The target is a LytR/AlgR family response regulator transcription factor from an unclassified Lentimicrobium, and the sequence here may be just one domain of the protein.

Target sequence: MKKKIKAWLIDDESDAQALVKKILVENYKEIELLGTSINIDDAFLQIKKYKPNLVFLDINLPRGSGINLLERFPIRKFEVIVISGFPENKNKLARFRDIPFLQKPYSIEDLKQLTDKALENLNKDLHKVHRYDSV

Starting binder, an 88-residue minibinder: SREERLRREIERAAERLKERLRRLLAENGIGEDSEIGEEKYRLIESMEPDLDSPFRVIASMKSVSDEVMEQMADLALDYVLEVNRLRQ

The site combines helix and loop surfaces. The target's F44, L45, P74, I75 and Y132 offer nonpolar contact, alongside the charged K48, E71, R72, K77 and R131. The binder meets them mainly with helices 3 and 4. Every structure here, and every gain, loss or tie, is a computational estimate rather than a measurement.

## Design 1: D52A

The binder's D52, in helix 3, forms a salt bridge with the target's R72. Is the D52A variant predicted to be an improvement on the starting design?

No, it is a predicted regression, and the starting design stays. Alanine only grazes the target's E71. The binder's R56 also stops packing on E71 and sits near the target's like-charged R95, while the binder's S60 loses its hydrogen bond to the target's S134. A methyl group probably cannot supply the polar contact that steadies this helix.

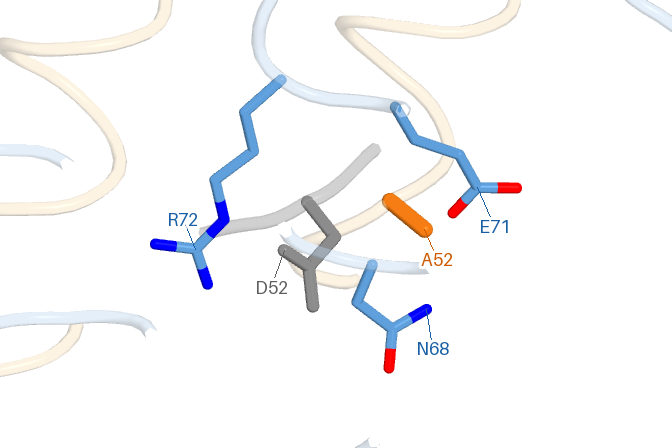
D52A beside the target's N68, E71 and R72, with the old side chain in gray, the new one in orange and target residues in blue. Throughout, dashed lines are the polar contacts of just the one model drawn; the text follows the consensus of the predictions, so the two can differ.

## Design 2: N84L

The binder's N84, in helix 4, makes only glancing contact with the target's L45. Does N84L improve predicted binding?

Yes, and this becomes the best design so far. Leucine packs against the target's D41 and L45. It likely suits the exposed L45 better than a polar amide does, extending the nonpolar strip formed by the binder's L77, V80 and L81.

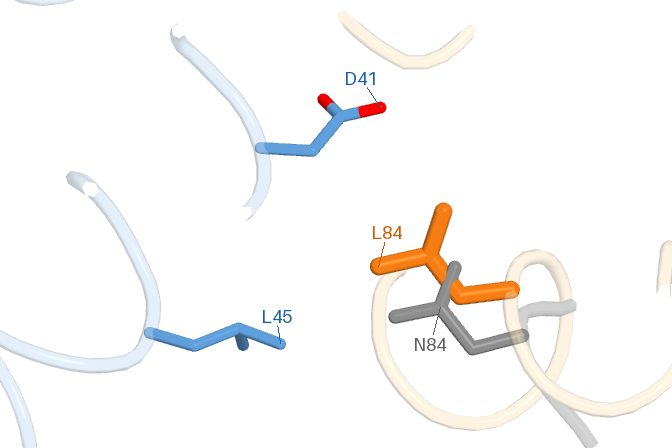
N84L with the target's D41 and L45.

## Design 3: F55K

The binder's F55, in helix 3, rests against the target's F44, R72 and P74. What does F55K do to the modelled interaction?

It loosens it greatly and is dropped. No reliable binding arrangement emerges, so there are no new contacts to describe. Lysine presumably lacks the broad nonpolar face that fits between the target's F44 and P74, and it would bring a positive charge close to R72.

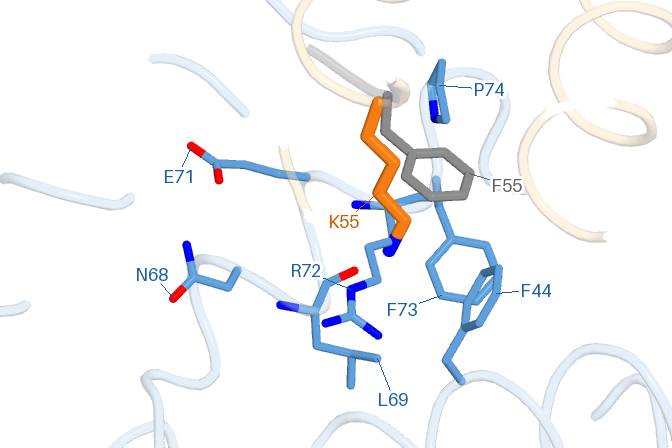
F55K laid onto the earlier design's pose, with the target's F44, N68, E71, R72 and P74 among the residues drawn.

## Design 4: L51G/A59V

The binder's L51, in the loop before helix 3, brushes the target's D41 and R72, while A59, in that helix, packs on the target's Y132. Where does L51G/A59V stand in predicted binding relative to the best design so far?

Far behind, and neither substitution is kept. The complex cannot be modelled with confidence. Glycine may make the loop too flexible, or branched valine may crowd Y132, but the pair does not reveal which matters.

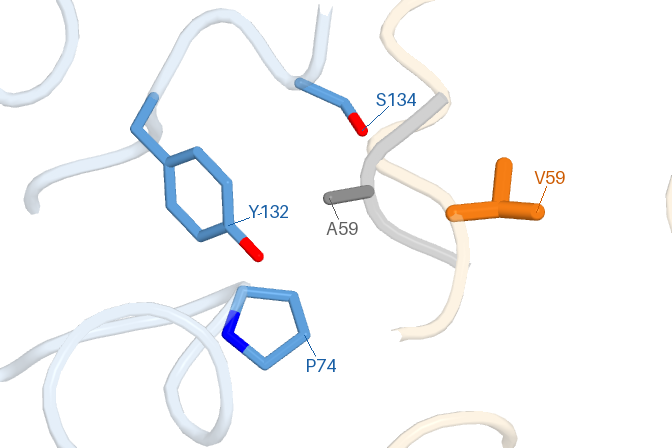
A59V laid onto the earlier design's pose, with the target's P74, Y132 and S134.

## Design 5: R56T

The binder's R56, in helix 3, packs and forms a salt bridge with the target's E71, and has a backbone hydrogen bond with the target's S134. True or false: R56T changes predicted binding very little?

False; predicted binding deteriorates, so arginine stays. Threonine still packs on E71, but the salt bridge and the bond to S134 are gone. Arginine's reach and positive charge appear to offer something that packing alone cannot.

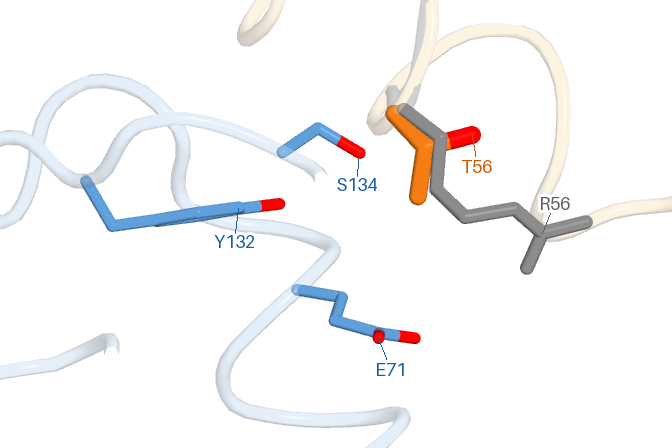
R56T with the target's E71, Y132 and S134.

## Design 6: I58M/A73D

The binder's I58, in helix 3, packs on the target's P74, which A73 in helix 4 only skims. What is the call on I58M/A73D: keep, cut or indifferent?

Keep; predicted binding improves, and both substitutions join N84L in the best design so far. Methionine retains the P74 contact, while aspartate forms a salt bridge with the target's K48 and packs on its I75. The binder's E70 gains packing on the target's K77, though the binder's R56, M69 and L81 lose packing on the target's E71, P74 and L45, respectively. The new charge pair is a plausible cause, but methionine may contribute too.

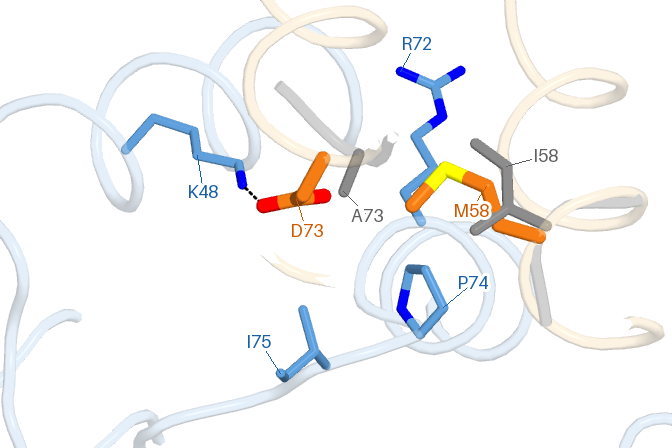
I58M/A73D with the target's K48, R72, P74 and I75.

## Design 7: D66A/D73Y

In binder helix 4, D66 and D73 both lie against the target's I75, and they form salt bridges with its R131 and K48, respectively. Does D66A/D73Y represent an improvement in predicted binding?

No, it is a large predicted regression and is discarded. The binder has no dependable placement. Both acidic groups disappear and a bulky ring enters the interface, and this design alone cannot apportion the loss.

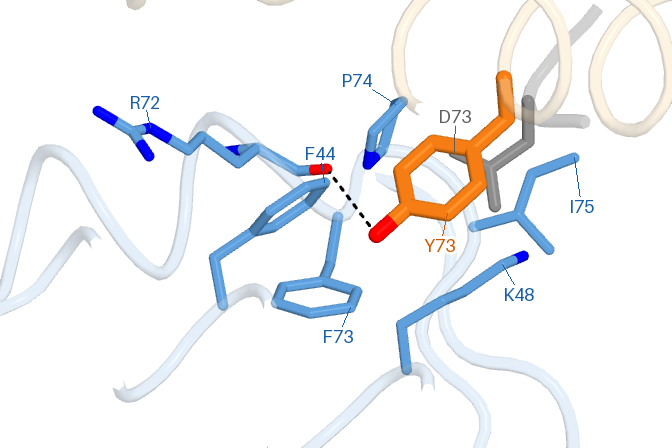
D73Y with the target's F44, K48, R72, F73, P74 and I75.

## Design 8: F55Y/S63K

The binder's F55 sits against the target's F44, R72 and P74, whereas S63, in the loop after helix 3, has no lasting target contact. Does F55Y/S63K improve predicted binding?

No, it makes predicted binding much worse, and both are rejected. The position of the binder becomes uncertain. Tyrosine's hydroxyl may be hard to accommodate in a snug, largely nonpolar spot, although an effect of the loop lysine cannot be excluded.

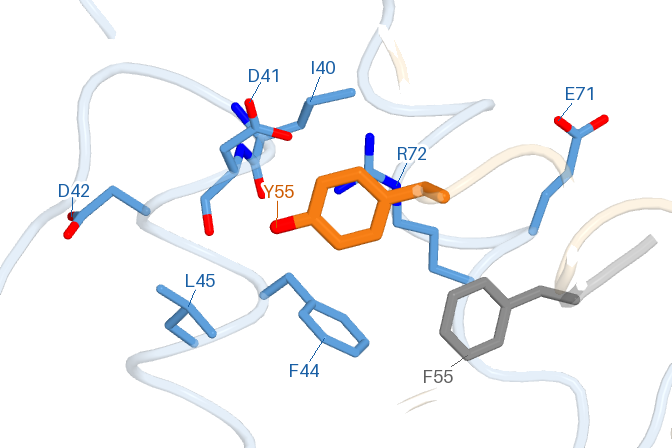
F55Y laid onto the earlier design's pose, with the target's D41, F44, L45, E71 and R72 among the residues drawn.

## Design 9: L51P/E70D

The binder's loop residue L51 lightly touches the target's D41 and R72. Its E70, in helix 4, packs on the target's I75 and K77 and forms a salt bridge with K77. What does L51P/E70D do to the modelled interaction?

It loosens it severely, so the pair is set aside. No convincing complex results. Proline could distort the approach to helix 3, while aspartate is shorter than glutamate and less suited to a helix. Either or both may be responsible.

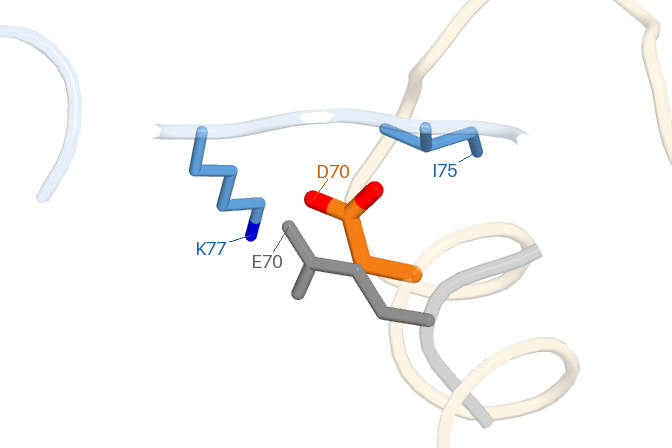
E70D with the target's I75 and K77.

## Design 10: F55K

The binder's F55 still contacts the target's F44, R72 and P74, now with I58M/A73D in place. Where does F55K stand this time in predicted binding?

Far behind the best design so far, and it is dropped again. As before, the binder cannot be placed reliably. The gains elsewhere apparently do not compensate for losing the phenyl ring.

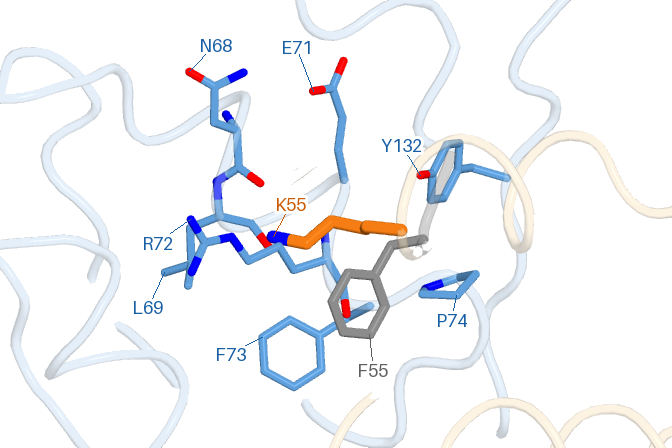
F55K laid onto the earlier design's pose, with the target's E71, R72, P74 and Y132 among the residues drawn.

## Design 11: E70Q

The binder's E70 lies along the target's I75 and K77, pairing its charge with K77. True or false: E70Q changes predicted binding very little?

True, and the best design so far keeps its glutamate. Glutamine loses the packing contacts and replaces the salt bridge with a hydrogen bond to K77. A neutral polar group of the same length therefore seems sufficient here.

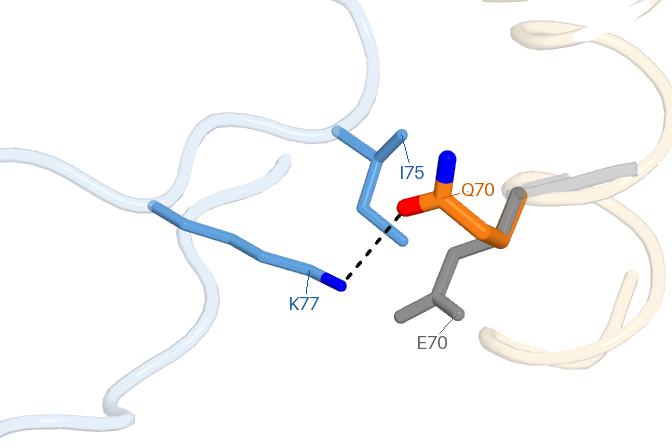
E70Q with the target's I75 and K77.

## Design 12: L77D/V80I

In binder helix 4, L77 packs on the target's F44 and K48, and V80 also rests on F44. Is L77D/V80I one to keep, cut or be indifferent to?

Cut; predicted binding worsens sharply. Aspartate packs and forms a salt bridge with K48 but no longer reaches F44, while isoleucine maintains its own F44 contact. Losing leucine's nonpolar cover of that ring is the likelier cause, though the substitutions are not tested separately. An added salt bridge does not guarantee a better design.

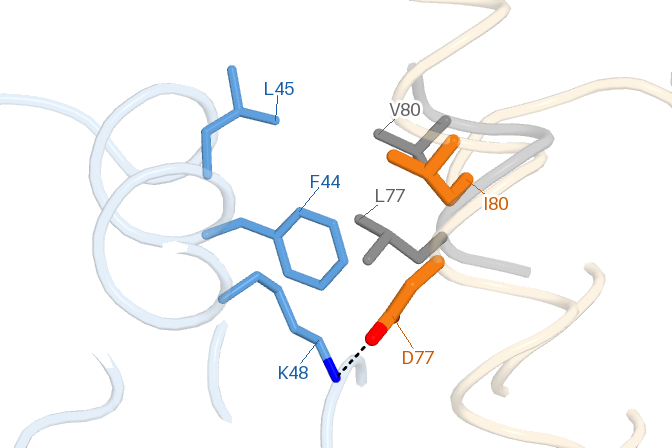
L77D/V80I with the target's F44, L45 and K48.

## Design 13: D73Y

The binder's D73 pairs with the target's K48 and packs on its I75. Is D73Y, by itself, a predicted improvement?

No, it is a steep predicted regression, and aspartate stays. No trustworthy complex is found, so D73Y alone could account for the result of design 7. Since alanine is accommodated here in earlier designs, tyrosine's bulk is probably a problem beyond the lost charge.

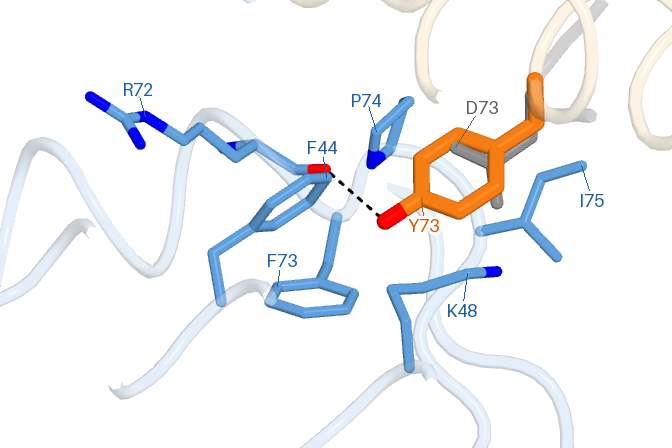
D73Y on its own, with the target's F44, K48, R72, F73, P74 and I75.

## Design 14: D52N

The binder's D52 holds its salt bridge to the target's R72. Does D52N improve predicted binding?

Yes, and it is carried forward into the best design so far. Asparagine packs on the target's N68 and hydrogen bonds to that residue's backbone and to E71 and R72. The binder's L51 now packs on R72, and its R56 and L81 regain packing on the target's E71 and L45, though its E70 stops packing on the target's K77.

An amide both donates and accepts hydrogen bonds, which probably suits this mixed-charge patch better than an acid does. Together with D52A, this suggests that polar contact matters more here than negative charge.

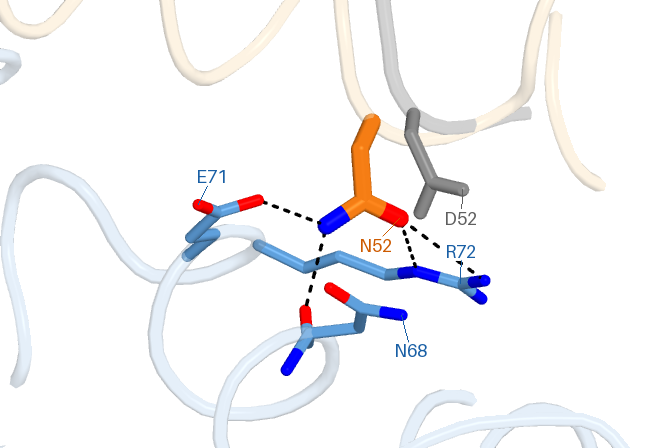
D52N with the target's N68, E71 and R72.

## Design 15: F55R

The binder's F55 remains nestled against the target's F44, R72 and P74. What does F55R do to the modelled interaction?

It loosens it drastically and is not kept. The binder again lacks a credible placement. Arginine has a flat end group, but that group is charged and is likely a poor stand-in for a phenyl ring beside the target's R72.

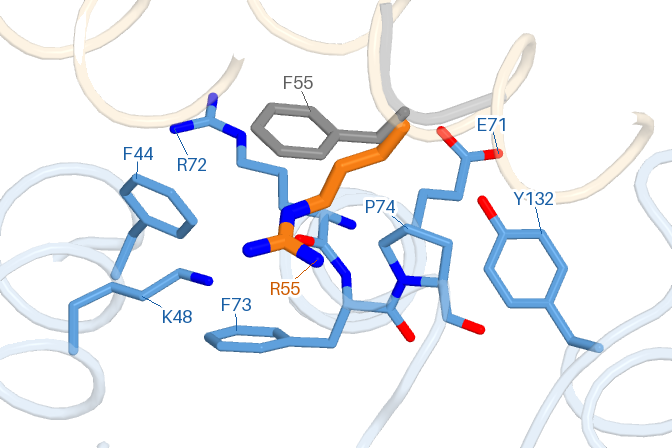
F55R laid onto the earlier design's pose, with the target's F44, K48, R72 and P74 among the residues drawn.

## Design 16: D66G

The binder's D66, early in helix 4, forms a salt bridge with the target's R131. Where does D66G stand in predicted binding against the best design so far?

About level, so aspartate is retained. Glycine makes no persistent target contact, and the backbone hydrogen bond between the binder's V64 and R131 also disappears. These contacts near the end of the target chain seem to contribute little.

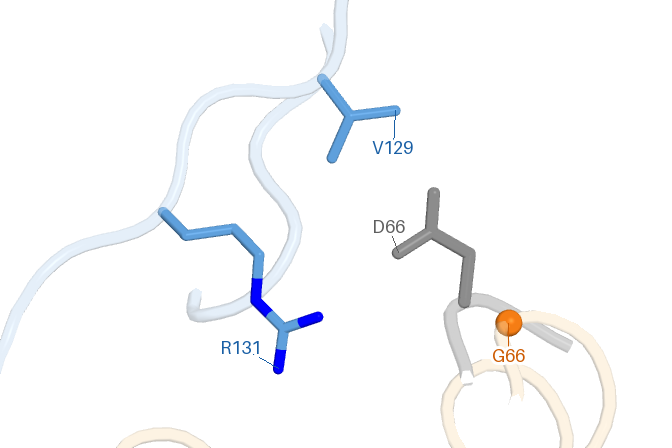
D66G with the target's V129 and R131.

## Design 17: F55L

The ring of the binder's F55 packs against the target's F44, R72 and P74. True or false: F55L changes predicted binding very little?

False; predicted binding deteriorates greatly, and phenylalanine stays. Even with nonpolar leucine, the complex cannot be confidently modelled. Hydrophobicity alone seems insufficient, which points to the size and flat shape of the ring.

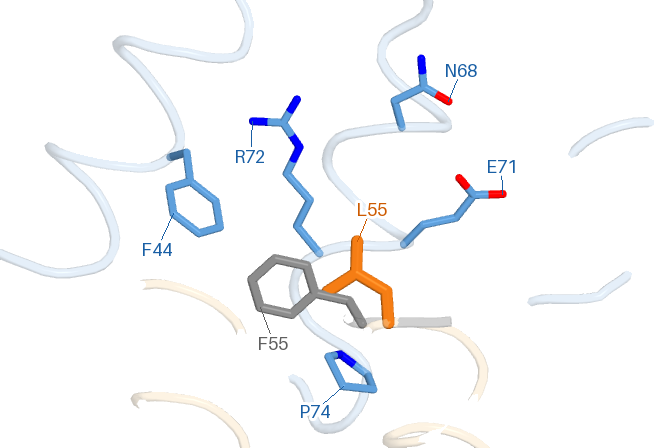
F55L with the target's F44, N68, E71, R72 and P74.

## What the target wants

The best design overall is design 14, carrying D52N/I58M/A73D/N84L. It is predicted to bind far better than the starting design, and its interface is modelled with confidence.

Final sequence: SREERLRREIERAAERLKERLRRLLAENGIGEDSEIGEEKYRLIESMEPDLNSPFRVMASMKSVSDEVMEQMDDLALDYVLEVLRLRQ

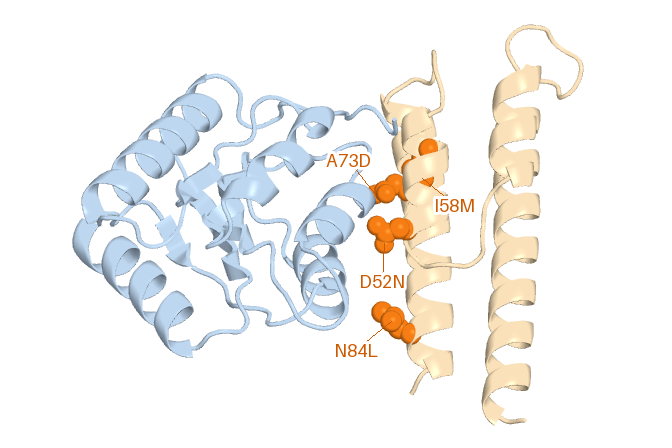
The whole final complex, with the target in pale blue, the binder in pale orange and the side chains that differ from the start as orange spheres.

The predictions favor a nonpolar core built around the binder's F55, set against the target's F44, R72 and P74. The binder's L77, V80, L81 and L84 continue that surface over the target's F44 and L45, and leucine at 84 does better than asparagine.

Around that core, they favor an amide at binder position 52 for the target's N68, E71 and R72, and arginine at 56 for the target's E71. Methionine at binder position 58, on the target's P74, and aspartate at 73, facing its K48, are favored as a pair. The binder's acidic charges at 66 and 70 appear individually dispensable.

The predictions argue against replacing the binder's F55, even with leucine, and against alanine at 52, threonine at 56 or tyrosine at 73. They also disfavor L51G/A59V, L51P/E70D, F55Y/S63K and L77D/V80I, though only as pairs.